# Tuning an antibody against a Pantoea CdiI protein

We start with an antibody Fv that sits on a largely helical face of its target, a CdiI immunity protein domain-containing protein from Pantoea. The binding effects and structures discussed here are computed, and only experiments could confirm them.

Target: MQKFHFLDQLIFGYFNQDADIINDGEDTIEGIVRLFKKSAPDWMLNDLVEEVDDFISAYDGNVEKEFRKRYGFDFAPELWETTAHEFLMTVRQISSEK

Starting design: VH: QVQLVQSGAEVKKPGSSVKVSCKASGGSFGNSYISWVRQAPGQGLEWMGWININYGDTNYAQKFQGRVIITADESSNTAYMELNSLKSEDTAVYYCAKNDLVQRGRGGWSYTTQFGIWGQGTMVTVSS VL: DIVLTQTPLSLPVSLGDQASISCRSSQSLLSFYGFNYLHWYLQKPGQSPKLLIYKVSNRASGVPDRFSGSGSGTDFTLKISRVEAEDLGVYFCSQRDYRAQYTFGAGTKLELK

In silico complex, binder last:
Amino acid sequence: MQKFHFLDQLIFGYFNQDADIINDGEDTIEGIVRLFKKSAPDWMLNDLVEEVDDFISAYDGNVEKEFRKRYGFDFAPELWETTAHEFLMTVRQISSEK
Amino acid sequence: QVQLVQSGAEVKKPGSSVKVSCKASGGSFGNSYISWVRQAPGQGLEWMGWININYGDTNYAQKFQGRVIITADESSNTAYMELNSLKSEDTAVYYCAKNDLVQRGRGGWSYTTQFGIWGQGTMVTVSS
Amino acid sequence: DIVLTQTPLSLPVSLGDQASISCRSSQSLLSFYGFNYLHWYLQKPGQSPKLLIYKVSNRASGVPDRFSGSGSGTDFTLKISRVEAEDLGVYFCSQRDYRAQYTFGAGTKLELK
Repeated sequence: MQKFHFLDQLIFGYFNQDADIINDGEDTIEGIVRLFKKSAPDWMLNDLVEEVDDFISAYDGNVEKEFRKRYGFDFAPELWETTAHEFLMTVRQISSEK
Repeated sequence: QVQLVQSGAEVKKPGSSVKVSCKASGGSFGNSYISWVRQAPGQGLEWMGWININYGDTNYAQKFQGRVIITADESSNTAYMELNSLKSEDTAVYYCAKNDLVQRGRGGWSYTTQFGIWGQGTMVTVSS
Repeated sequence: DIVLTQTPLSLPVSLGDQASISCRSSQSLLSFYGFNYLHWYLQKPGQSPKLLIYKVSNRASGVPDRFSGSGSGTDFTLKISRVEAEDLGVYFCSQRDYRAQYTFGAGTKLELK
């Protein structure tokens, strides 16, 4: 059962090893997330914010480990000098902007 | 360039365990996933599992779940594969292999999915 | 698990021949954004496998341009335009799925007639 559908789309689509093809030269986490936001309707961004909150709530105390378990081979926040929690908060913040 | 150097050949009896080591030489593992892959004589390659060297997270092939334990000691740049309850069909060469990293512009790095560096292999013979 | 089926299992050739090796996947290997994580390895007698082609068509460092890979989804092909003695050995395709699980094909032995 797919619980984190839009978070999966963001990470597997925009942060995988080959995503440079679609990222239009964006090479920062913030820039890439804003590129995703630009193509997403408001209802999808609202759902994405809820998915971020659900992920953090579901795995309280284990966010880093569970994020690595789901995404880590395709996207490793430490290789971008950040953490899973910081990444998720960035996604939440940008997706919540007007 | 980093090389993967494995421990020497072993002869084991059925029912025992074996622990094979894989050490980074000429550098450290850095950020790495290390896989173990085996090959029975005259047969193909069979993936057993991987470990994230830095965090110790593992992923095992279903066939080996419950019998294989993959561990790492980051401080010694060494990964280990332990296979328990050995049977004659476990006679094989055991390889470790490392995924490559690729840079994503200026922003970050990603693991790739191919195995770019392989150890020399460790022959494990299980005989009664 | 995703099963990779290689054909043929044995491919006898003369030096200078073209060779073609097939790898068929039980499920599509296309990623969410159209990427296939299908790789080829060559194992020469007495040696460890070595990466030959990654992500369908990209030659690894030092691999001659007589090797080429193609395909998408379920059907993949490795071609050698002119077989040389150093090309003899066993060729394996491999894939990594969305769960980060790997499987290999059974191998194709390229050997002299």

Numbering is sequential along each chain, and residues without a heavy-chain or light-chain label belong to the target. The long heavy-chain CDR-H3 loop reaches Q17, D20, D27, L79 and W80. Heavy-chain aromatics gather around F73, while light-chain K55 and R96 pair with the target's D18 and D74. This design is our first reference, and any variant that outperforms the reference replaces it.

## Heavy-chain W to Y at 109 and S to N at 110, light-chain Y to F at 33

Heavy-chain W109 lies against L79, and heavy-chain S110 against Q17. Light-chain Y33 hydrogen-bonds to the Q9 backbone and touches F12, G13, Y14 and I22.

The predicted effect is positive, and we keep all three mutations. The tyrosine holds L79 and adds a backbone hydrogen bond to W80, the asparagine bonds to the F15 and D74 backbones, and the phenylalanine gives up the Q9 bond. The new bonds may explain the gain, but we cannot credit any one mutation.

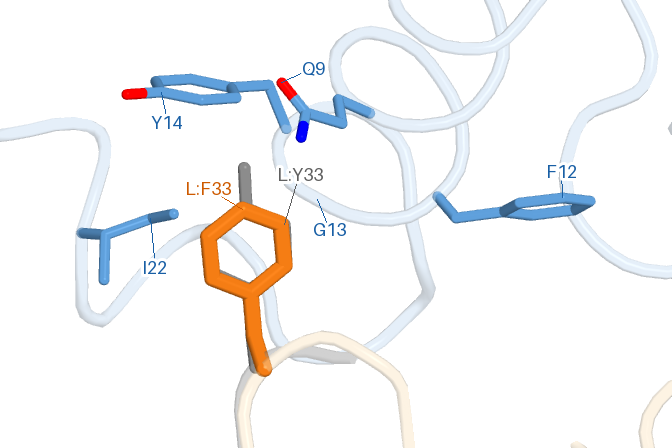
Light-chain Y (gray) to F (orange) at position 33, with target Q9, F12, G13, Y14 and I22 in blue. Here and below, any dashes link polar atoms that lie close in one sampled model; the discussion ignores those that don't recur across predictions.

## Heavy-chain T to D at position 113

This threonine bonds to Q17 through its backbone. Computed binding holds steady, so the reference stands. Aspartate also bonds to Q17, probably an even trade.

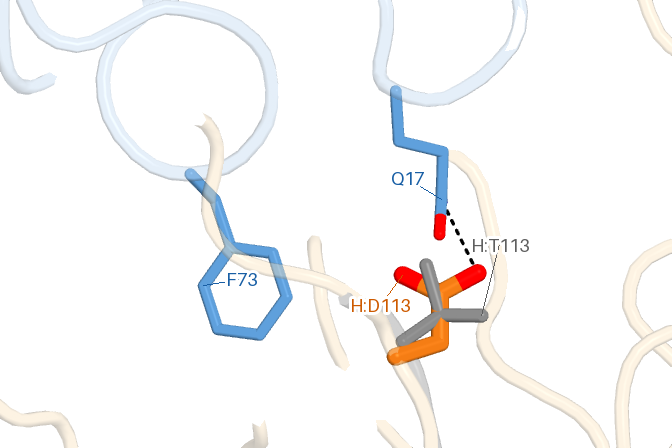
Heavy-chain T to D at 113, with target Q17 and F73.

## Heavy-chain D to A at 57 and T to I at 112, light-chain K to E at 55

Heavy-chain D57 forms a salt bridge with R68, as light-chain K55 does with D18. Heavy-chain T112 only grazes Q17 and F73.

The variant underperforms in silico and is dropped. Isoleucine remains peripheral, alanine loses R68, and glutamate, though bonded to Q17, puts negative charge beside D18. Disrupted charge pairing is the likely cost.

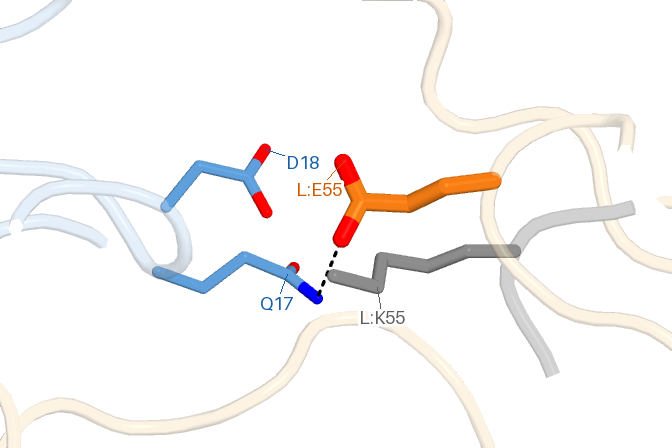
Light-chain K to E at 55, with target Q17 and D18.

## Heavy-chain R to E at position 106

The arginine holds D27 through a salt bridge and a backbone hydrogen bond. Reversing its charge leaves predicted binding about level, and we keep the reference. Only the backbone bond survives, which suggests this salt bridge is dispensable.

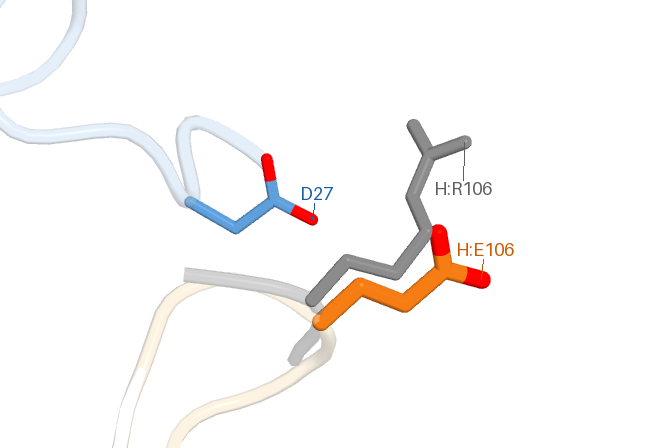
Heavy-chain R to E at 106, with target D27.

## Heavy-chain Y to W at position 33

This tyrosine rests on F73 and bonds to its backbone. Computed binding goes down, so tyrosine stays. Tryptophan finds no lasting contact, and heavy-chain N99 also loses F73. The site apparently suits a smaller ring with a hydroxyl.

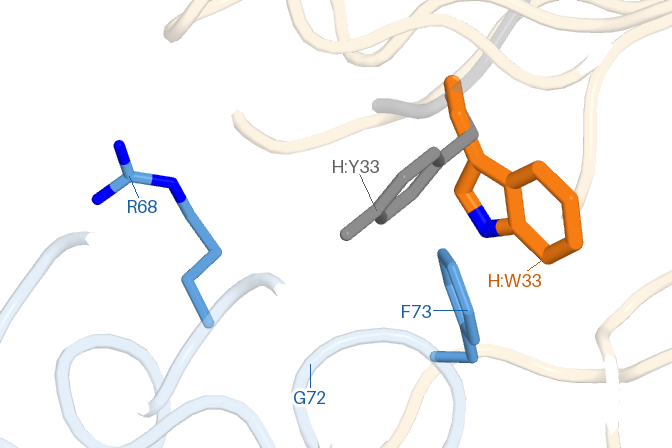
Heavy-chain Y to W at 33, with target R68, G72 and F73.

## Heavy-chain R to S at 104, G to R at 108 and N to Q at 110

The arginine pairs with D20 and contacts N16 and W80. The glycine skims L79 and W80, while the asparagine bridges the F15 and D74 backbones.

We get a predicted loss and keep none of these. Glutamine bonds extensively and the new arginine reaches D27 and W80, but serine hardly engages the target, and heavy-chain Y109 loses its W80 bond. This variant cannot tell us which mutation is responsible.

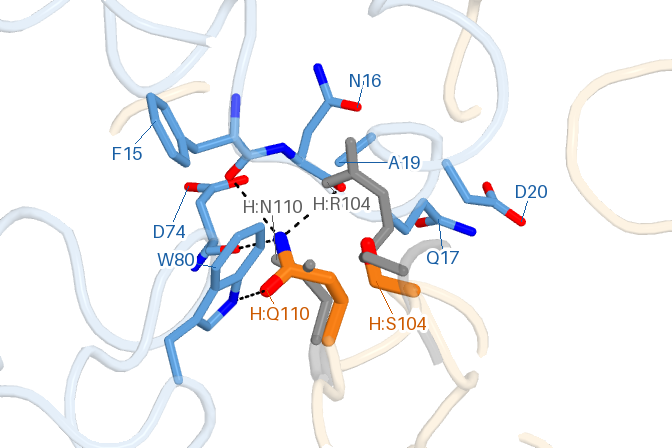
Heavy-chain N to Q at 110 and R to S at 104, with target F15, N16, D20, D74 and W80.

## Heavy-chain G to K at position 108

With no side chain, glycine only brushes L79 and W80. The lysine variant is a better predicted binder and becomes the reference. Lysine lies against D27 and W80, and heavy-chain N110 gains a bond to W80, although heavy-chain R106 loses its bonds to D27. The long side chain plausibly fills unused space.

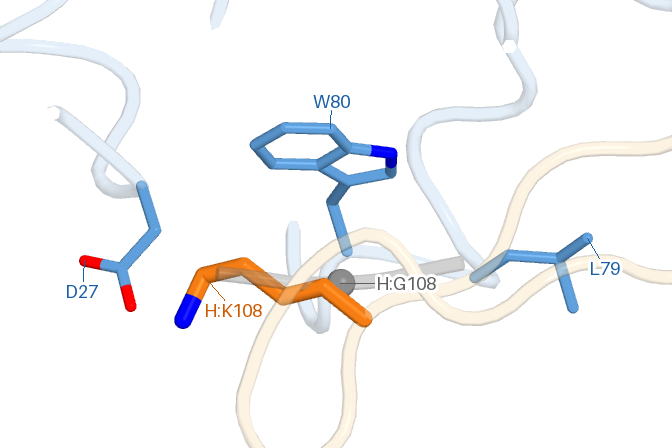
Heavy-chain G to K at 108, with target D27, L79 and W80.

## Heavy-chain N to Q at position 110

The asparagine now touches Q17 and bonds to W80 and the F15 and D74 backbones. Lengthening it has a negative predicted effect, so it stays. Glutamine keeps the backbone bonds but loses W80 and shifts its packing to N16. The extra carbon may place the amide less comfortably.

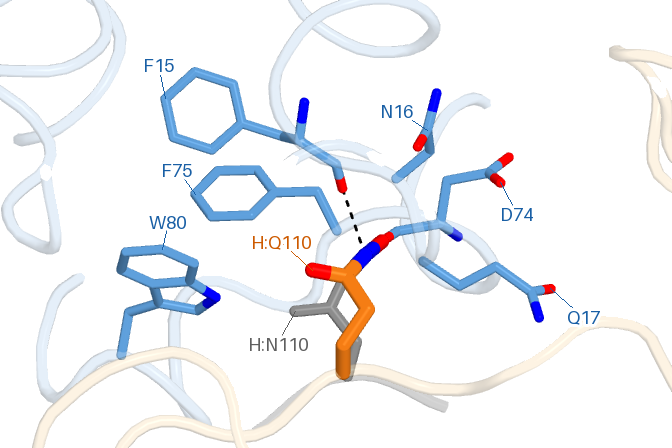
Heavy-chain N to Q at 110, with target F15, N16, Q17, D74 and W80.

## Heavy-chain K to L at 108 and N to R at 110, light-chain F to Y at 33

The lysine lies along D27 and W80, the asparagine links F15, D74 and W80, and the phenylalanine now touches H5 and Q9.

Computed binding goes down sharply, and the reference stands. Leucine keeps the lysine's partners, and tyrosine touches Q9 and G13. Arginine contacts N16 and Q17 but abandons the asparagine's bonds, while heavy-chain Y109 loses its bonds to L79 and W80. That broken network is the likeliest cause, though the mutations are not separated here.

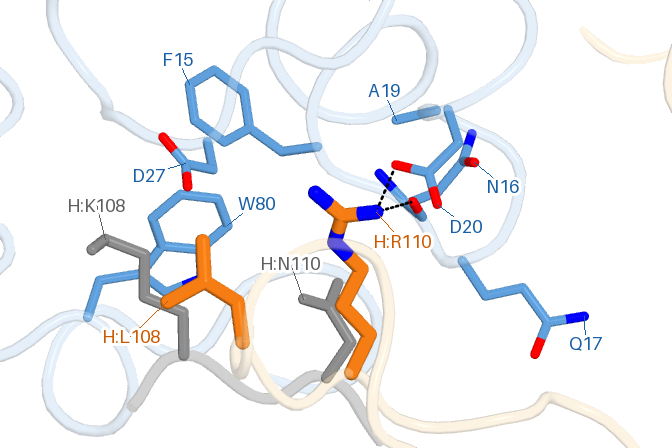
Heavy-chain N to R at 110 and K to L at 108, with target N16, Q17, D27 and W80.

## Light-chain F to L at position 32

This phenylalanine leans on Q9. The predicted effect is neutral, and the mutation is not carried forward. Leucine makes no stable contact, so the ring probably contributes little.

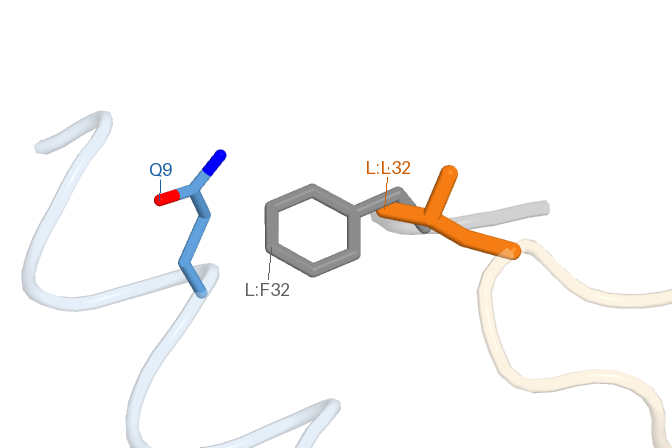
Light-chain F to L at 32, with target Q9.

## Heavy-chain Y to D at 55 and G to S at 105, light-chain F to D at 35

The tyrosine lies against R68 and E78, the glycine grazes D27, and the phenylalanine just reaches N16.

This is a poorer predicted binder, and we discard it. Serine bonds to the D27 backbone. Heavy-chain D55 gains a salt bridge with R68, but heavy-chain D57 loses its own, and light-chain D35 sits beside the acidic D18. Repulsion and lost aromatic packing may both contribute.

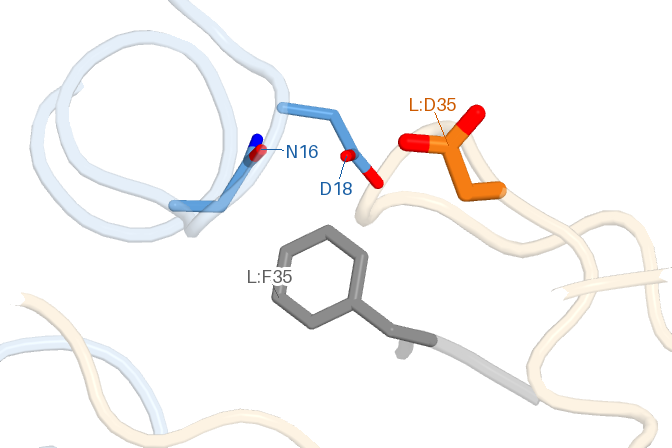
Light-chain F to D at 35, with target N16 and D18 and the old binder superimposed on the new pose.

## Light-chain F to H at position 33

In the reference, this ring touches H5 and Q9. Computed binding is essentially unchanged, so phenylalanine remains. Histidine only skims F12, G13 and N16, suggesting a tolerant part of the interface.

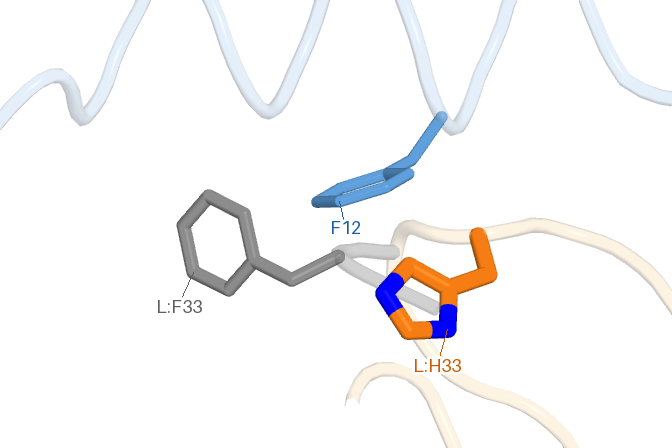
Light-chain F to H at 33, with target F12 and the old binder superimposed on the new pose.

## Heavy-chain R to K at position 104

The arginine bonds to the N16 backbone, touches Q17 and W80, and pairs with D20. The variant performs about equally in silico, leaving the reference in place. Lysine keeps the salt bridge and bonds to the Q17 backbone, apparently doing much the same job.

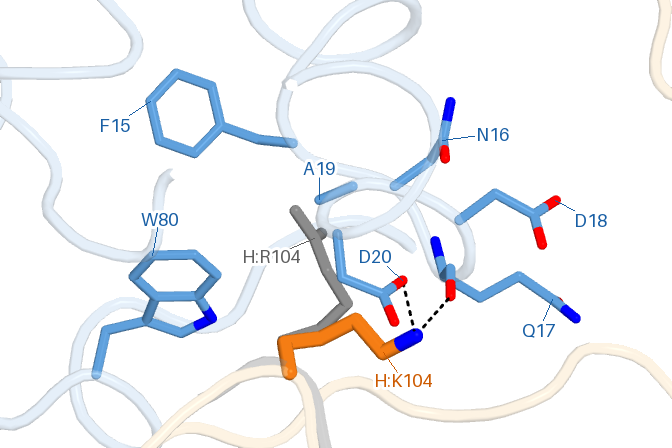
Heavy-chain R to K at 104, with target N16, Q17, D20 and W80.

## Heavy-chain R to T at position 104

The same arginine, with its links to N16, Q17, D20 and W80, now becomes short and uncharged. The result is a predicted gain and a new reference. Threonine gives up the salt bridge and settles against Q17 and A19, while heavy-chain N110 picks up packing with N16. A compact, branched residue may let the loop seat better.

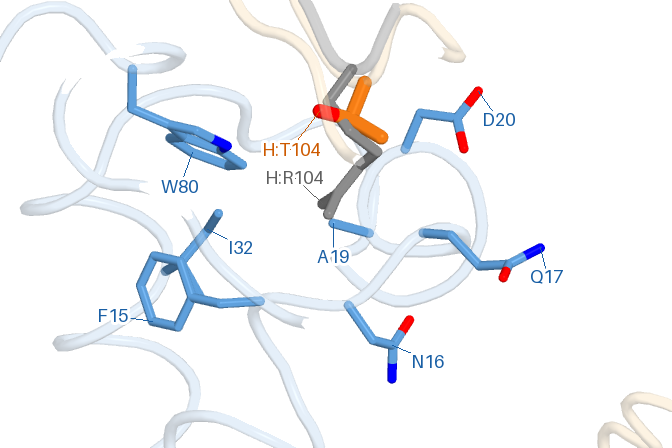
Heavy-chain R to T at 104, with target Q17, A19, D20 and W80.

## Heavy-chain N to R at position 110

Here the asparagine bonds to W80 and to the backbones of F15, N16 and D74. The predicted loss is large, and we keep asparagine. Arginine gains a salt bridge with D20 but retains only the N16 hydrogen bond. It seems too long for the site, and the new charge pair does not compensate.

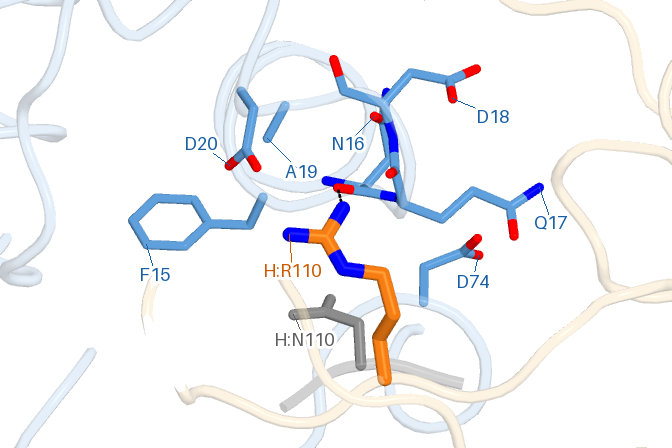
Heavy-chain N to R at 110, with target F15, N16, D20 and D74.

## The resulting design

The best design carries heavy-chain R to T at 104, G to K at 108, W to Y at 109 and S to N at 110, plus light-chain Y to F at 33. It far outperforms the start in silico, and its interface is modelled with confidence.

Final design: VH: QVQLVQSGAEVKKPGSSVKVSCKASGGSFGNSYISWVRQAPGQGLEWMGWININYGDTNYAQKFQGRVIITADESSNTAYMELNSLKSEDTAVYYCAKNDLVQTGRGKYNYTTQFGIWGQGTMVTVSS VL: DIVLTQTPLSLPVSLGDQASISCRSSQSLLSFFGFNYLHWYLQKPGQSPKLLIYKVSNRASGVPDRFSGSGSGTDFTLKISRVEAEDLGVYFCSQRDYRAQYTFGAGTKLELK

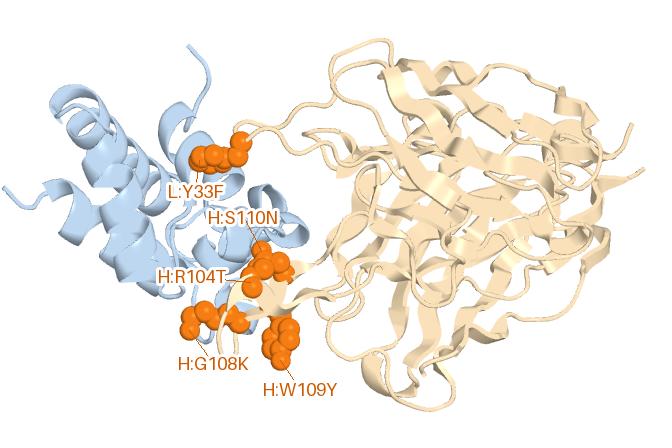
The final complex, with the target pale blue, the binder pale orange and the mutated side chains as orange spheres.

## What this target wants

The predictions favor a heavy-chain CDR-H3 loop that fits closely around Q17, L79 and W80. Heavy-chain 110 is the clearest case: asparagine's short amide reaches the target backbone, while glutamine does worse and arginine far worse. Heavy-chain 108 favors lysine over glycine, and heavy-chain 104 favors threonine over arginine. Heavy-chain Y109 supplies backbone bonds, though its mutation is never tested alone.

Around F73, the models favor tyrosine over tryptophan at heavy-chain 33. Combined variants suggest preserving the salt bridges from heavy-chain D57 to R68 and from light-chain K55 to D18, and avoiding acidic residues at light-chain 35 and 55, beside D18. Heavy-chain 106 and 113 and light-chain 32 and 33 tolerate the single mutations tried. Overall, predicted binding rewards side chains of fitting length with well-placed hydrogen bonds more reliably than an extra salt bridge.